Design review: a minibinder for a Bacteroides reticulotermitis methyltransferase

Target methyltransferase sequence: MIPFNSIHHLYTNEGLFQALKVVADHLKEGGTFLLDCFNPNIQYLVEAEKEQQTIAEYTTSDGREVLIKQTMHYEKATQINRIEWHHFINGEFHSIQNLDMRLFFPQELDSYLDWAGFNVIHKFGGFEEEAFTDQSEKQIYVLALKP

Starting binder sequence: GKYKYEKFKESLRKFFRANGFDVSDEYLDELIKELKELAEKEGGNKISVRLRFMKKLSEDVEELQKEAEPDPDYISLLFELALAQNSFSDFLSS

This is the structural model for those sequences.
């Protein structure tokens, strides 16, 4: 699910640096901030925009059958993946949710965090302290304020 | 202490609200119990515990999204996450 990785919705550098500044201003002296986001999957970005994909199918606690189908188009010039979630409830179309996600490639994100005043203490590929590699699905940062 | 517990609980409530969810006191009490047990098992306020905290929050948000369409406040969400992380560390140190 996409919503927890909130930096994907900071579509401009102005918005990104404003959000990071607020975090930096409220971080305790000597404290750290942990941040995660997706590691871009280039093959997925190339292949997936051609057809509607089923991404979720489940039953809610009150018995509604939910089906979510996704379409996407990656805009290379802005690095924003334009995503639509088409919600079907009990087999009938319900709504379209727009869920655009800005992508952050590893070296650019490293640089943005550095410019925002953070040192990268650790960078992991997953929540179990996995090394960050080409195969990692996530970028997970442990950040501290620069002196 | 009870003061640090209530501060942490309130920080979690604000985090979930920023994700678009109002959760019950009972939900938060159970979540804090799980997080405390995790921290005690892992030996305190280590990086491993903090990564598990992040993972647990992510899993809980994902599960809650199955019940209702989310309406998150993306502008404040990163900030509320940072505050919840700080409050977790304070709670574990008390």
């Amino acid at each position: 699910m996409i919503p927890f990785n909130s930096i994907h919705h900071l579509y401009t550098n102005e918005g990104l640096f404003q959000a990071l500044k607020v975090v930096a201003d409220h971080l305790k002296e000597g404290g750290t901030f942990l941040l995660d986001c997706f590691n871009p999957n280039i093959q997925y970005l190339v292949e997936a925009e051609k057809e509607q994909q089923t991404i979720a199918e489940y039953t809610t606690s009150d018995g509604r059958e939910v089906l979510i189908k996704q379409t996407m188009h990656y805009e290379k010039a802005t690095q924003i993946n334009r995503i639509e979630w088409h919600h079907f409830i009990n087999g009938e179309f319900h709504s379209i949710q727009n869920l655009d996600m800005r992508l952050f490639f590893p070296q650019e994100l490293d640089s943005y965090l550095d410019w925002a005043g953070f040192n990268v203490i650790h960078k992991f590929g997953g929540f179990e302290e996995e090394a960050f590699t080409d195969q990692s699905e996530k970028q997970i940062y442990v950040l501290a304020l620069k002196p | 202490g009870k003061y640090k517990y209530e501060k942490f609980k309130e920080s979690l409530r604000k985090f979930f609200r920023a994700n678009g969810f109002d959760v019950s006191d009972e939900y938060l009490d159970e979540l804090i119990k799980e997080l405390k047990e995790l921290a005690e098992k892992e030996g305190g306020n280590k990086i491993s515990v903090r990564l598990r905290f992040m993972k647990k929050l992510s899993e809980d948000v994902e599960e809650l999204q199955k019940e209702a369409e989310p309406d998150p406040d993306y502008i404040s969400l990163l900030f509320e996450l940072a505050l919840a992380q700080n409050s977790f560390s304070d709670f574990l140190s008390s």

All structures and binding effects here are computed from modelled interfaces, not measured.

1. Binder Leu81, which rests against target Phe4, changes to Lys. As I read the prediction, this is a loss for binding, and the starting binder remains the reference. The lysine keeps Phe4, hydrogen-bonds to its backbone and forms a salt bridge with target Asp36. These gains probably do not repay the cost of burying a charge.

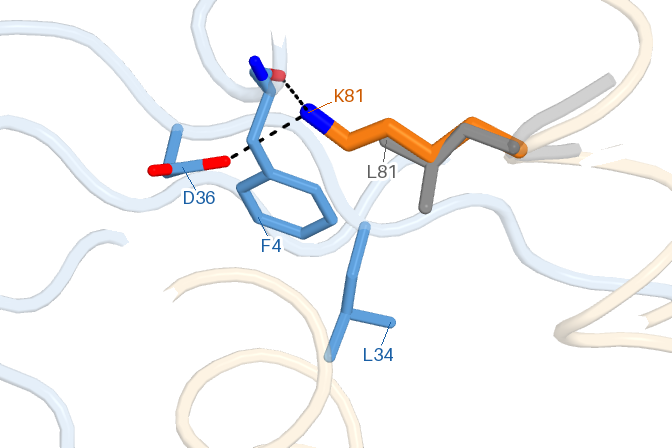
Leu81 to Lys with target Phe4, Leu34 and Asp36; close-ups show the old side chain gray, the new one orange and the target blue. These views use one predicted model apiece and draw its polar contacts as dashes; the text follows the consensus of the predictions, so the two can differ.

2. Binder Phe79, lying against target Val22 and His26, changes to Val. This yields a binder predicted to be about equivalent to the reference, and is not kept. Valine reaches both partners and binder Leu83 also meets His26, so the ring seems dispensable.

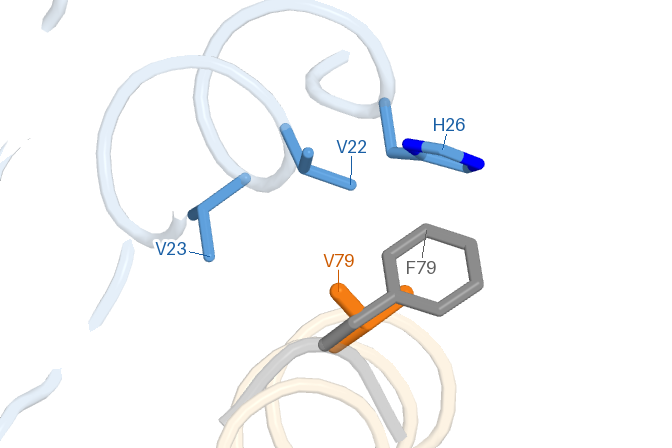
Phe79 to Val with target Val22, Val23 and His26.

3. Binder Glu69, a loop residue grazing target His87, Ser95 and Gln97, changes to Lys. The charge reversal has little effect on predicted binding and is dropped. Lysine finds no lasting partner, suggesting that neither charge contributes much here.

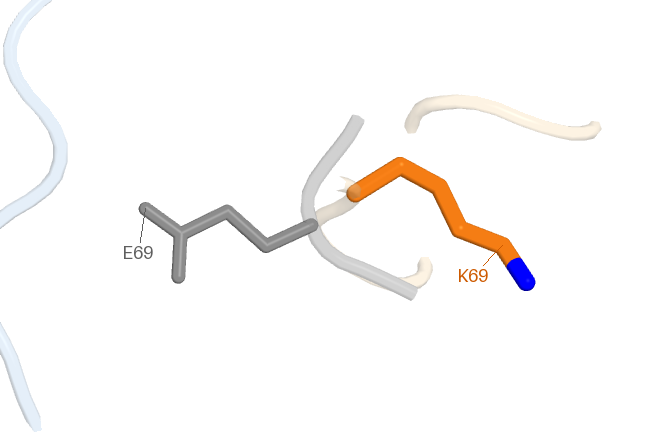
Glu69 to Lys, with the old binder laid onto the new pose and no target residue close enough to draw.

4. Binder Leu57, in helix 3 against target Phe4, changes to Gly. Predicted binding declines sharply, and the reference stands. The binder cannot be placed with confidence, so the new contacts are unknown. Glycine removes a hydrophobic side chain and may also destabilize the helix.

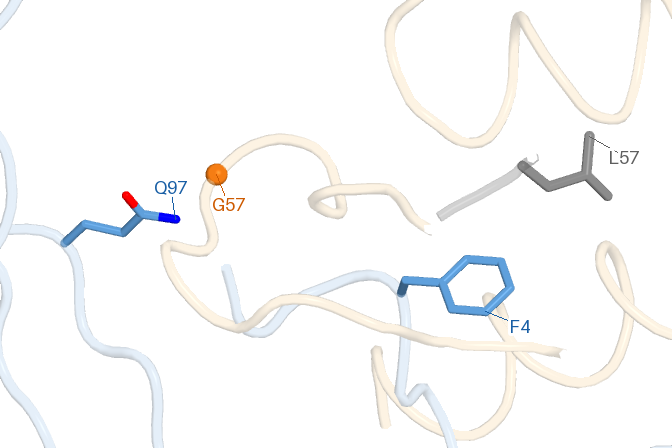
Leu57 to Gly, laid onto the earlier pose, with target Phe4 and Gln97.

5. Binder Leu51 changes to Gln, Lys66 to Gly, Glu69 to Leu and Pro70 to Gln. Leu51 sits among target Leu34, Phe124, Phe127 and Glu129, while the others only brush the target. The modelled interaction weakens greatly, and the set is discarded. Gln51 keeps those neighbors, but the other three detach, the binder shifts, and its Phe15 and Leu81 leave target Phe4. A polar amide in a largely hydrophobic patch is one plausible cause.

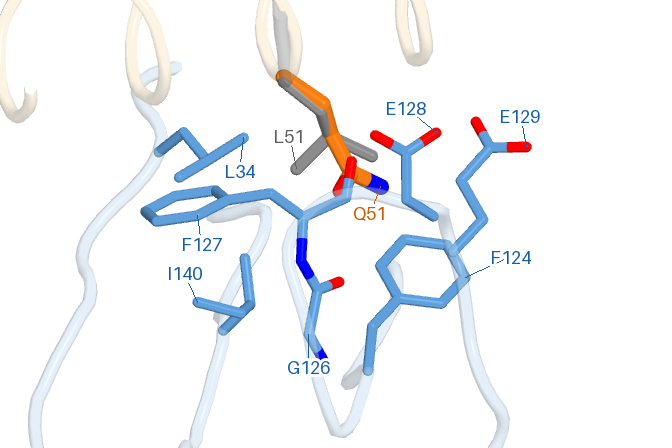
Leu51 to Gln with target Leu34, Phe124, Phe127 and nearby residues.

6. Binder Ile47 changes to Val, Met54 to Asn, Ala82 to Lys and Gln85 to Tyr. On the target, Ile47 touches Phe124 and Val142; Met54 touches Phe4, Leu34 and Phe127; and Ala82 touches Val23 and Phe33. Gln85 lies against Phe33 and Leu34 and hydrogen-bonds to the Leu34 backbone. I read the prediction as a large loss, so none is kept. Val47 loses Val142, Asn54 retains only Leu34, Lys82 trades Val23 for target Leu27, and Tyr85 disengages. The thinner hydrophobic packing and missing backbone bond likely outweigh new contacts elsewhere.

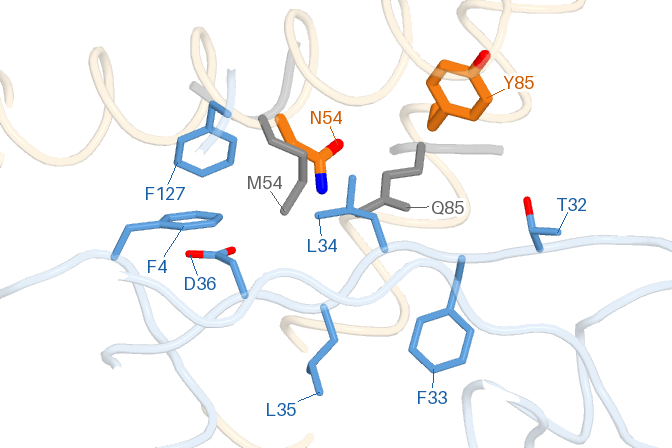
Met54 to Asn and Gln85 to Tyr with target Phe4, Phe33, Leu34 and Phe127.

7. Binder Arg50 changes to Ser, Leu51 to Tyr, Lys55 to Arg and Leu78 to Pro. Arg50 hydrogen-bonds to target Thr32, Leu51 fills the patch by target Phe124, and Lys55 pairs with target Glu128. Leu78 contacts target Ile7, Ala19, Val23 and Phe33. The result is a much looser binder in prediction and is set aside. The pose moves, both polar links vanish, Tyr51 keeps only target Phe127, and Pro78 meets only target Ser6. Proline may distort helix 4, though its share cannot be separated.

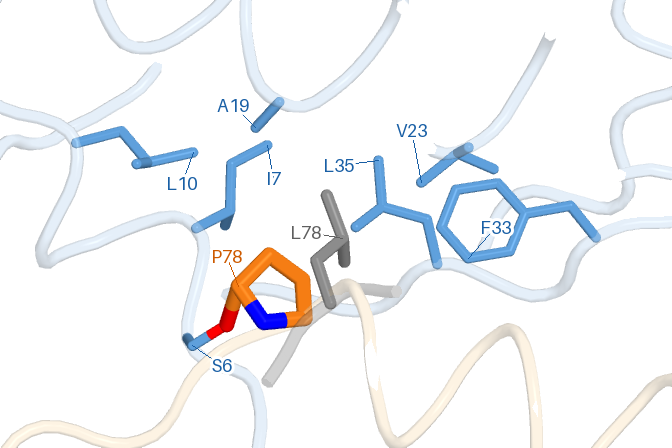
Leu78 to Pro with target Ser6, Ile7, Ala19, Val23 and Phe33.

8. Binder Arg50 changes to Val, Glu62 to Met, Glu69 to Ser and Gln85 to Met. Arg50 and Gln85 bond to target Thr32 and Leu34 respectively, Glu62 touches target Met1, and Glu69 is peripheral. Together the changes severely impair predicted binding and are dropped. Val50 still touches Leu34, Met85 only skims Thr32, and the other two have no stable partner. Neither Val nor Met can replace the hydrogen bonds to this strand, which probably matters.

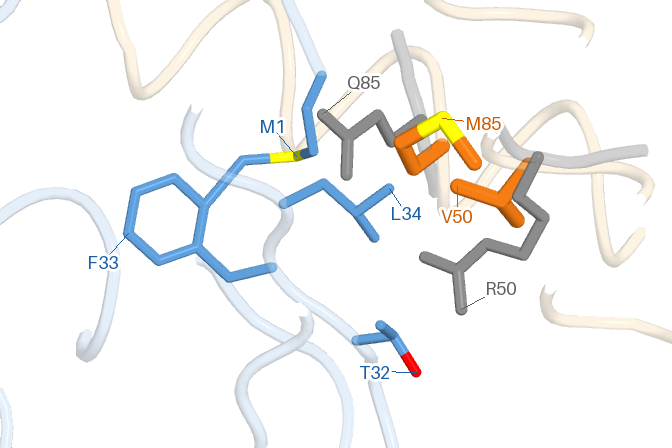
Gln85 to Met and Arg50 to Val with target Met1, Thr32, Phe33 and Leu34.

9. Binder Pro70, just within reach of target Gln97, changes to Gly. Predicted binding holds roughly steady, and the reference stays. Glycine makes no lasting contact and binder Glu62 leaves target Met1, so both original contacts appear minor.

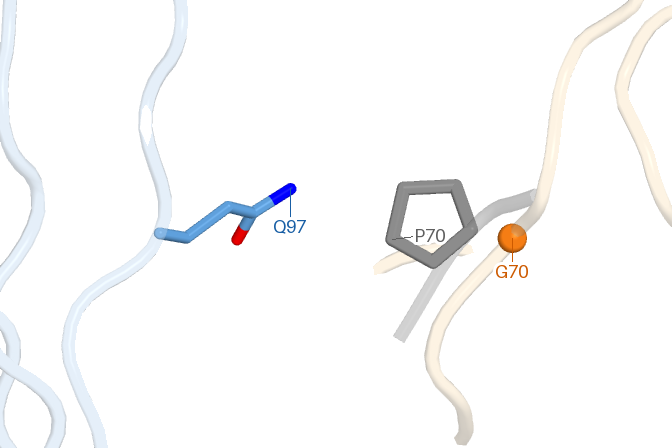
Pro70 to Gly with target Gln97.

10. Binder Ser58 changes to Thr, Gln65 to Val, Lys66 to Arg and Gln85 to Lys. Ser58 touches target Phe4, Gln65 and Lys66 make glancing contacts, and Gln85 holds the target Leu34 backbone. The computed interaction weakens markedly, and the set is discarded. The binder shifts: Arg66 engages target Tyr58, but Thr58 only grazes the target, and Val65 and Lys85 let go. Losing Gln85 is again a suspect, though never tested alone.

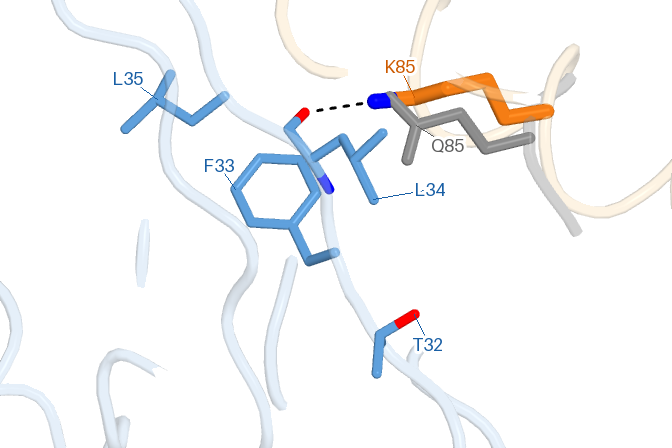
Gln85 to Lys with target Thr32, Phe33, Leu34 and Leu35.

11. Binder Glu69, at the edge of target His87, Ser95 and Gln97, changes to Ile. I read this as a predicted gain for binding, and it becomes the reference. Isoleucine settles against His87 and Gln97. A branched hydrophobic side chain apparently covers this strand surface as neither Glu nor Lys does. Leu made no lasting contact in design 5, but that pose had shifted.

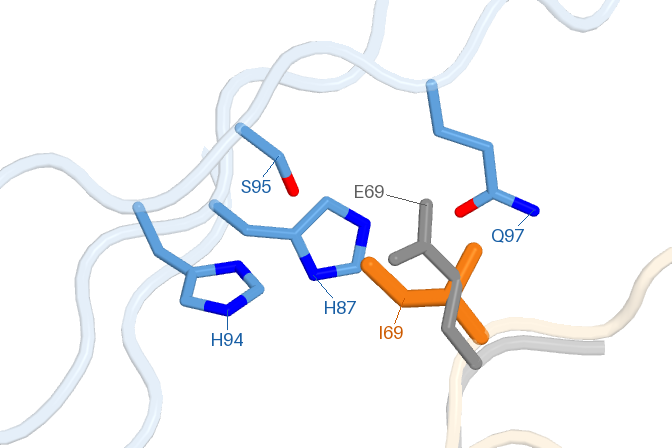
Glu69 to Ile with target His87, His94, Ser95 and Gln97.

12. Binder Glu67 changes to His. In the new reference it touches target Thr60 and hydrogen-bonds to target Ser61 and Arg64, despite the like charge of nearby target Asp62. The change yields a looser binder in prediction and is not kept. Histidine loses these contacts, and binder Lys66 no longer rests on target Tyr58. Glutamate's reach and carboxylate seem to suit this loop.

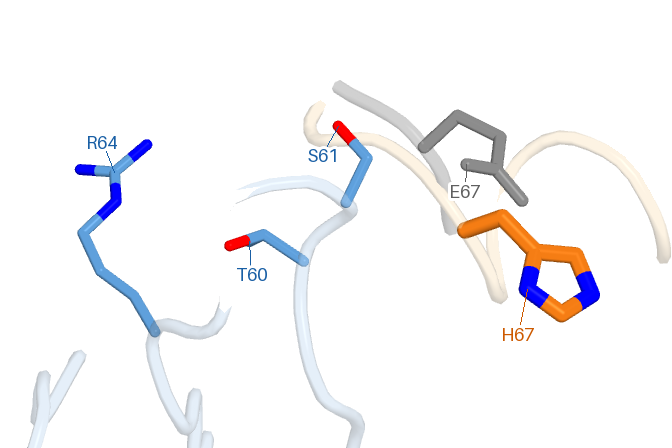
Glu67 to His with target Thr60, Ser61 and Arg64.

13. Binder Phe15 changes to Tyr, Leu51 to Trp, Leu77 to Ala and Gln85 to Met. Their target partners are, respectively, Phe4, the Phe124 patch, Asn5, and Phe33 with Leu34. The combination badly impairs predicted binding and is dropped. No reliable pose emerges, so contacts cannot explain the result; crowding by tryptophan is one possibility.

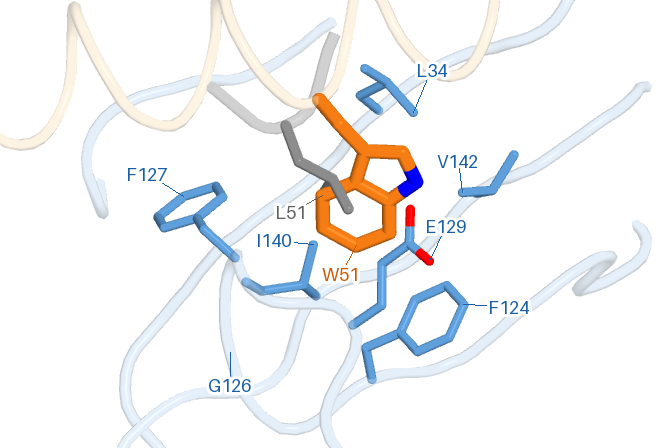
Leu51 to Trp with target Leu34, Phe124, Phe127, Ile140 and nearby residues.

14. Binder Val61 changes to His, Glu67 to Asp, Ile69 to Phe and Tyr74 to Gln. Their target partners are, respectively, Phe4, the Ser61 loop, His87 with Gln97, and His9. Predicted binding declines, and the reference stands. Phe69 adds target Ile68 and Trp85, and Gln74 keeps His9, but His61 makes only slight contact and Asp67 detaches. Aspartate may be too short to reach the loop.

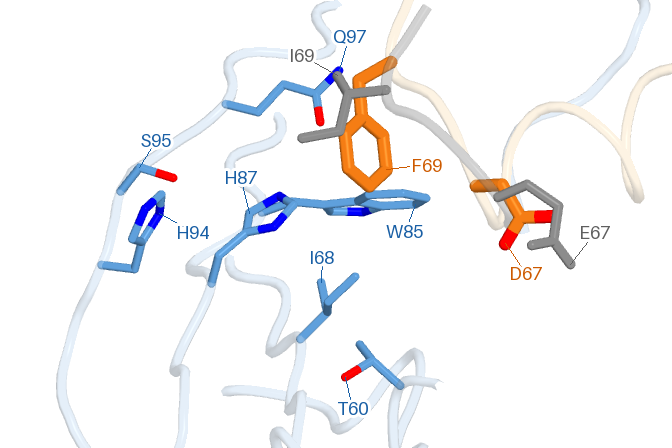
Ile69 to Phe and Glu67 to Asp with target Thr60, Ile68, Trp85, His87 and Gln97.

15. Binder Arg52 changes to Gln, Leu77 to Ile, Ala82 to Val and Asn86 to Gln. In the reference, Arg52 grazes target Glu128, Leu77 touches target Asn5, Ala82 meets target Val23 and Phe33, and Asn86 skims the region around target Lys28. The modelled interaction strengthens, and all four changes enter the reference. Gln52 hydrogen-bonds to Glu128 and the target Phe127 backbone, Ile77 adds target Phe4, and Val82 keeps its partners. Gln86 bonds to the backbone of target His26 and Lys28. The added bonds plausibly outweigh some packing lost elsewhere, but no single change can take the credit.

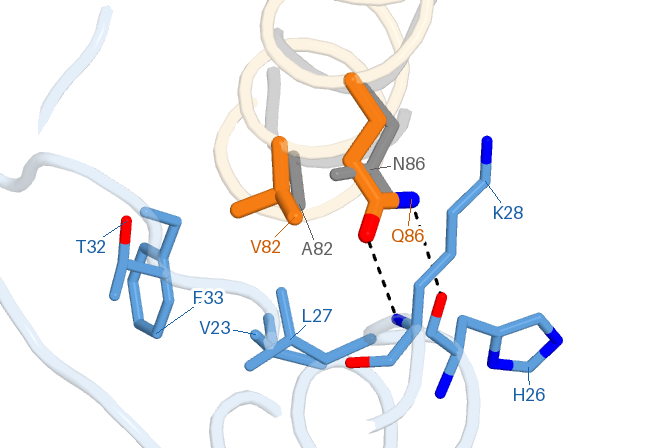
Asn86 to Gln and Ala82 to Val with target Val23, His26, Leu27, Lys28 and Phe33.

16. Binder Ile47 changes to Leu, Ile69 to Val, Tyr74 to Gln and Asp90 to Ser. On the target, Ile47 touches Phe124, Glu129 and Val142, Ile69 covers His87 and Gln97, Tyr74 meets His9, and Asp90 pairs with Lys28. The prediction reads to me as a loss, so none is kept. Gln74 adds target Tyr11, but Leu47 loses Val142, Val69 loses His87 and the salt bridge disappears. Several small losses probably add up.

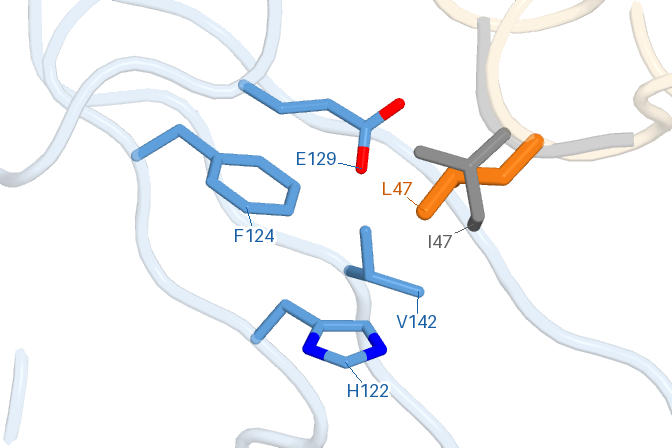
Ile47 to Leu with target His122, Phe124, Glu129 and Val142.

17. Binder Phe15 changes to Ser, Ser58 to Tyr, Gln65 to Ile and Tyr74 to Thr. Phe15 and Ser58 now contact target Asn5, Gln65 touches target Phe4, and Tyr74 meets target His9. This yields a far looser binder in prediction and is discarded. Tyr58 reaches target Asp36 and Phe127, but the other three disengage, the pose shifts, and binder Ile69 loses its partners. The bulky tyrosine may push the binder out of place.

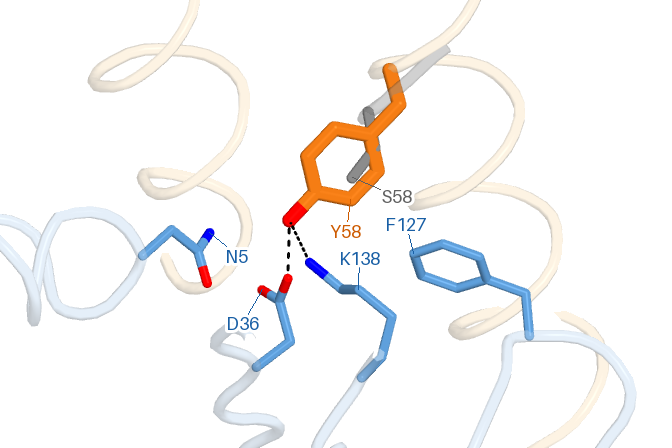
Ser58 to Tyr with target Asn5, Asp36, Phe127 and Lys138.

Design 15 is the best overall, with a confidently modelled interface and better predicted binding than the start. It carries Arg52 to Gln, Glu69 to Ile, Leu77 to Ile, Ala82 to Val and Asn86 to Gln.

Final binder sequence: GKYKYEKFKESLRKFFRANGFDVSDEYLDELIKELKELAEKEGGNKISVRLQFMKKLSEDVEELQKEAIPDPDYISILFELVLAQQSFSDFLSS

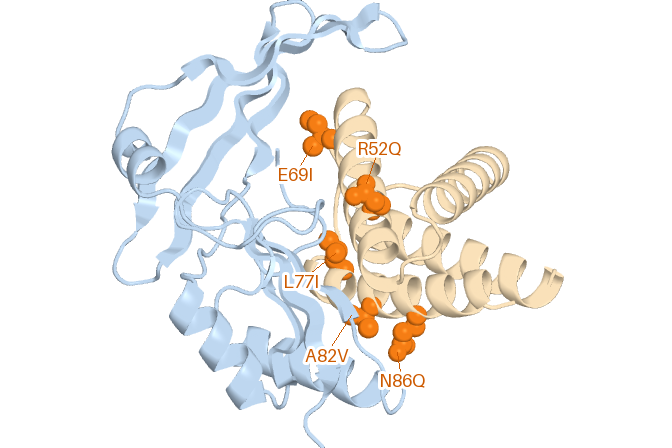
The final complex, with the target pale blue, the binder pale orange and changed side chains as orange spheres.

The predictions favor hydrophobic side chains at binder positions 47, 51 and 54 against the target's Leu34, Phe124 and Phe127 patch, and at 78 and 82 against its Val23 and Phe33 surface. They also favor Ile69 on target His87 and Gln97. Around this packing, they favor polar side chains long enough to reach their target partners: Arg50 to Thr32, Gln85 to the Leu34 backbone, Glu67 to Ser61, Gln52 and Lys55 to Glu128, and Gln86 and Asp90 to Lys28.

Single changes support Ile69 and Glu67, argue against Gly57 and Lys81, and suggest some tolerance at binder positions 70 and 79. The remaining preferences rest on grouped changes and are less certain. Those groups caution against proline in helix 4, polar or bulky replacements for Leu51, and giving up Gln85.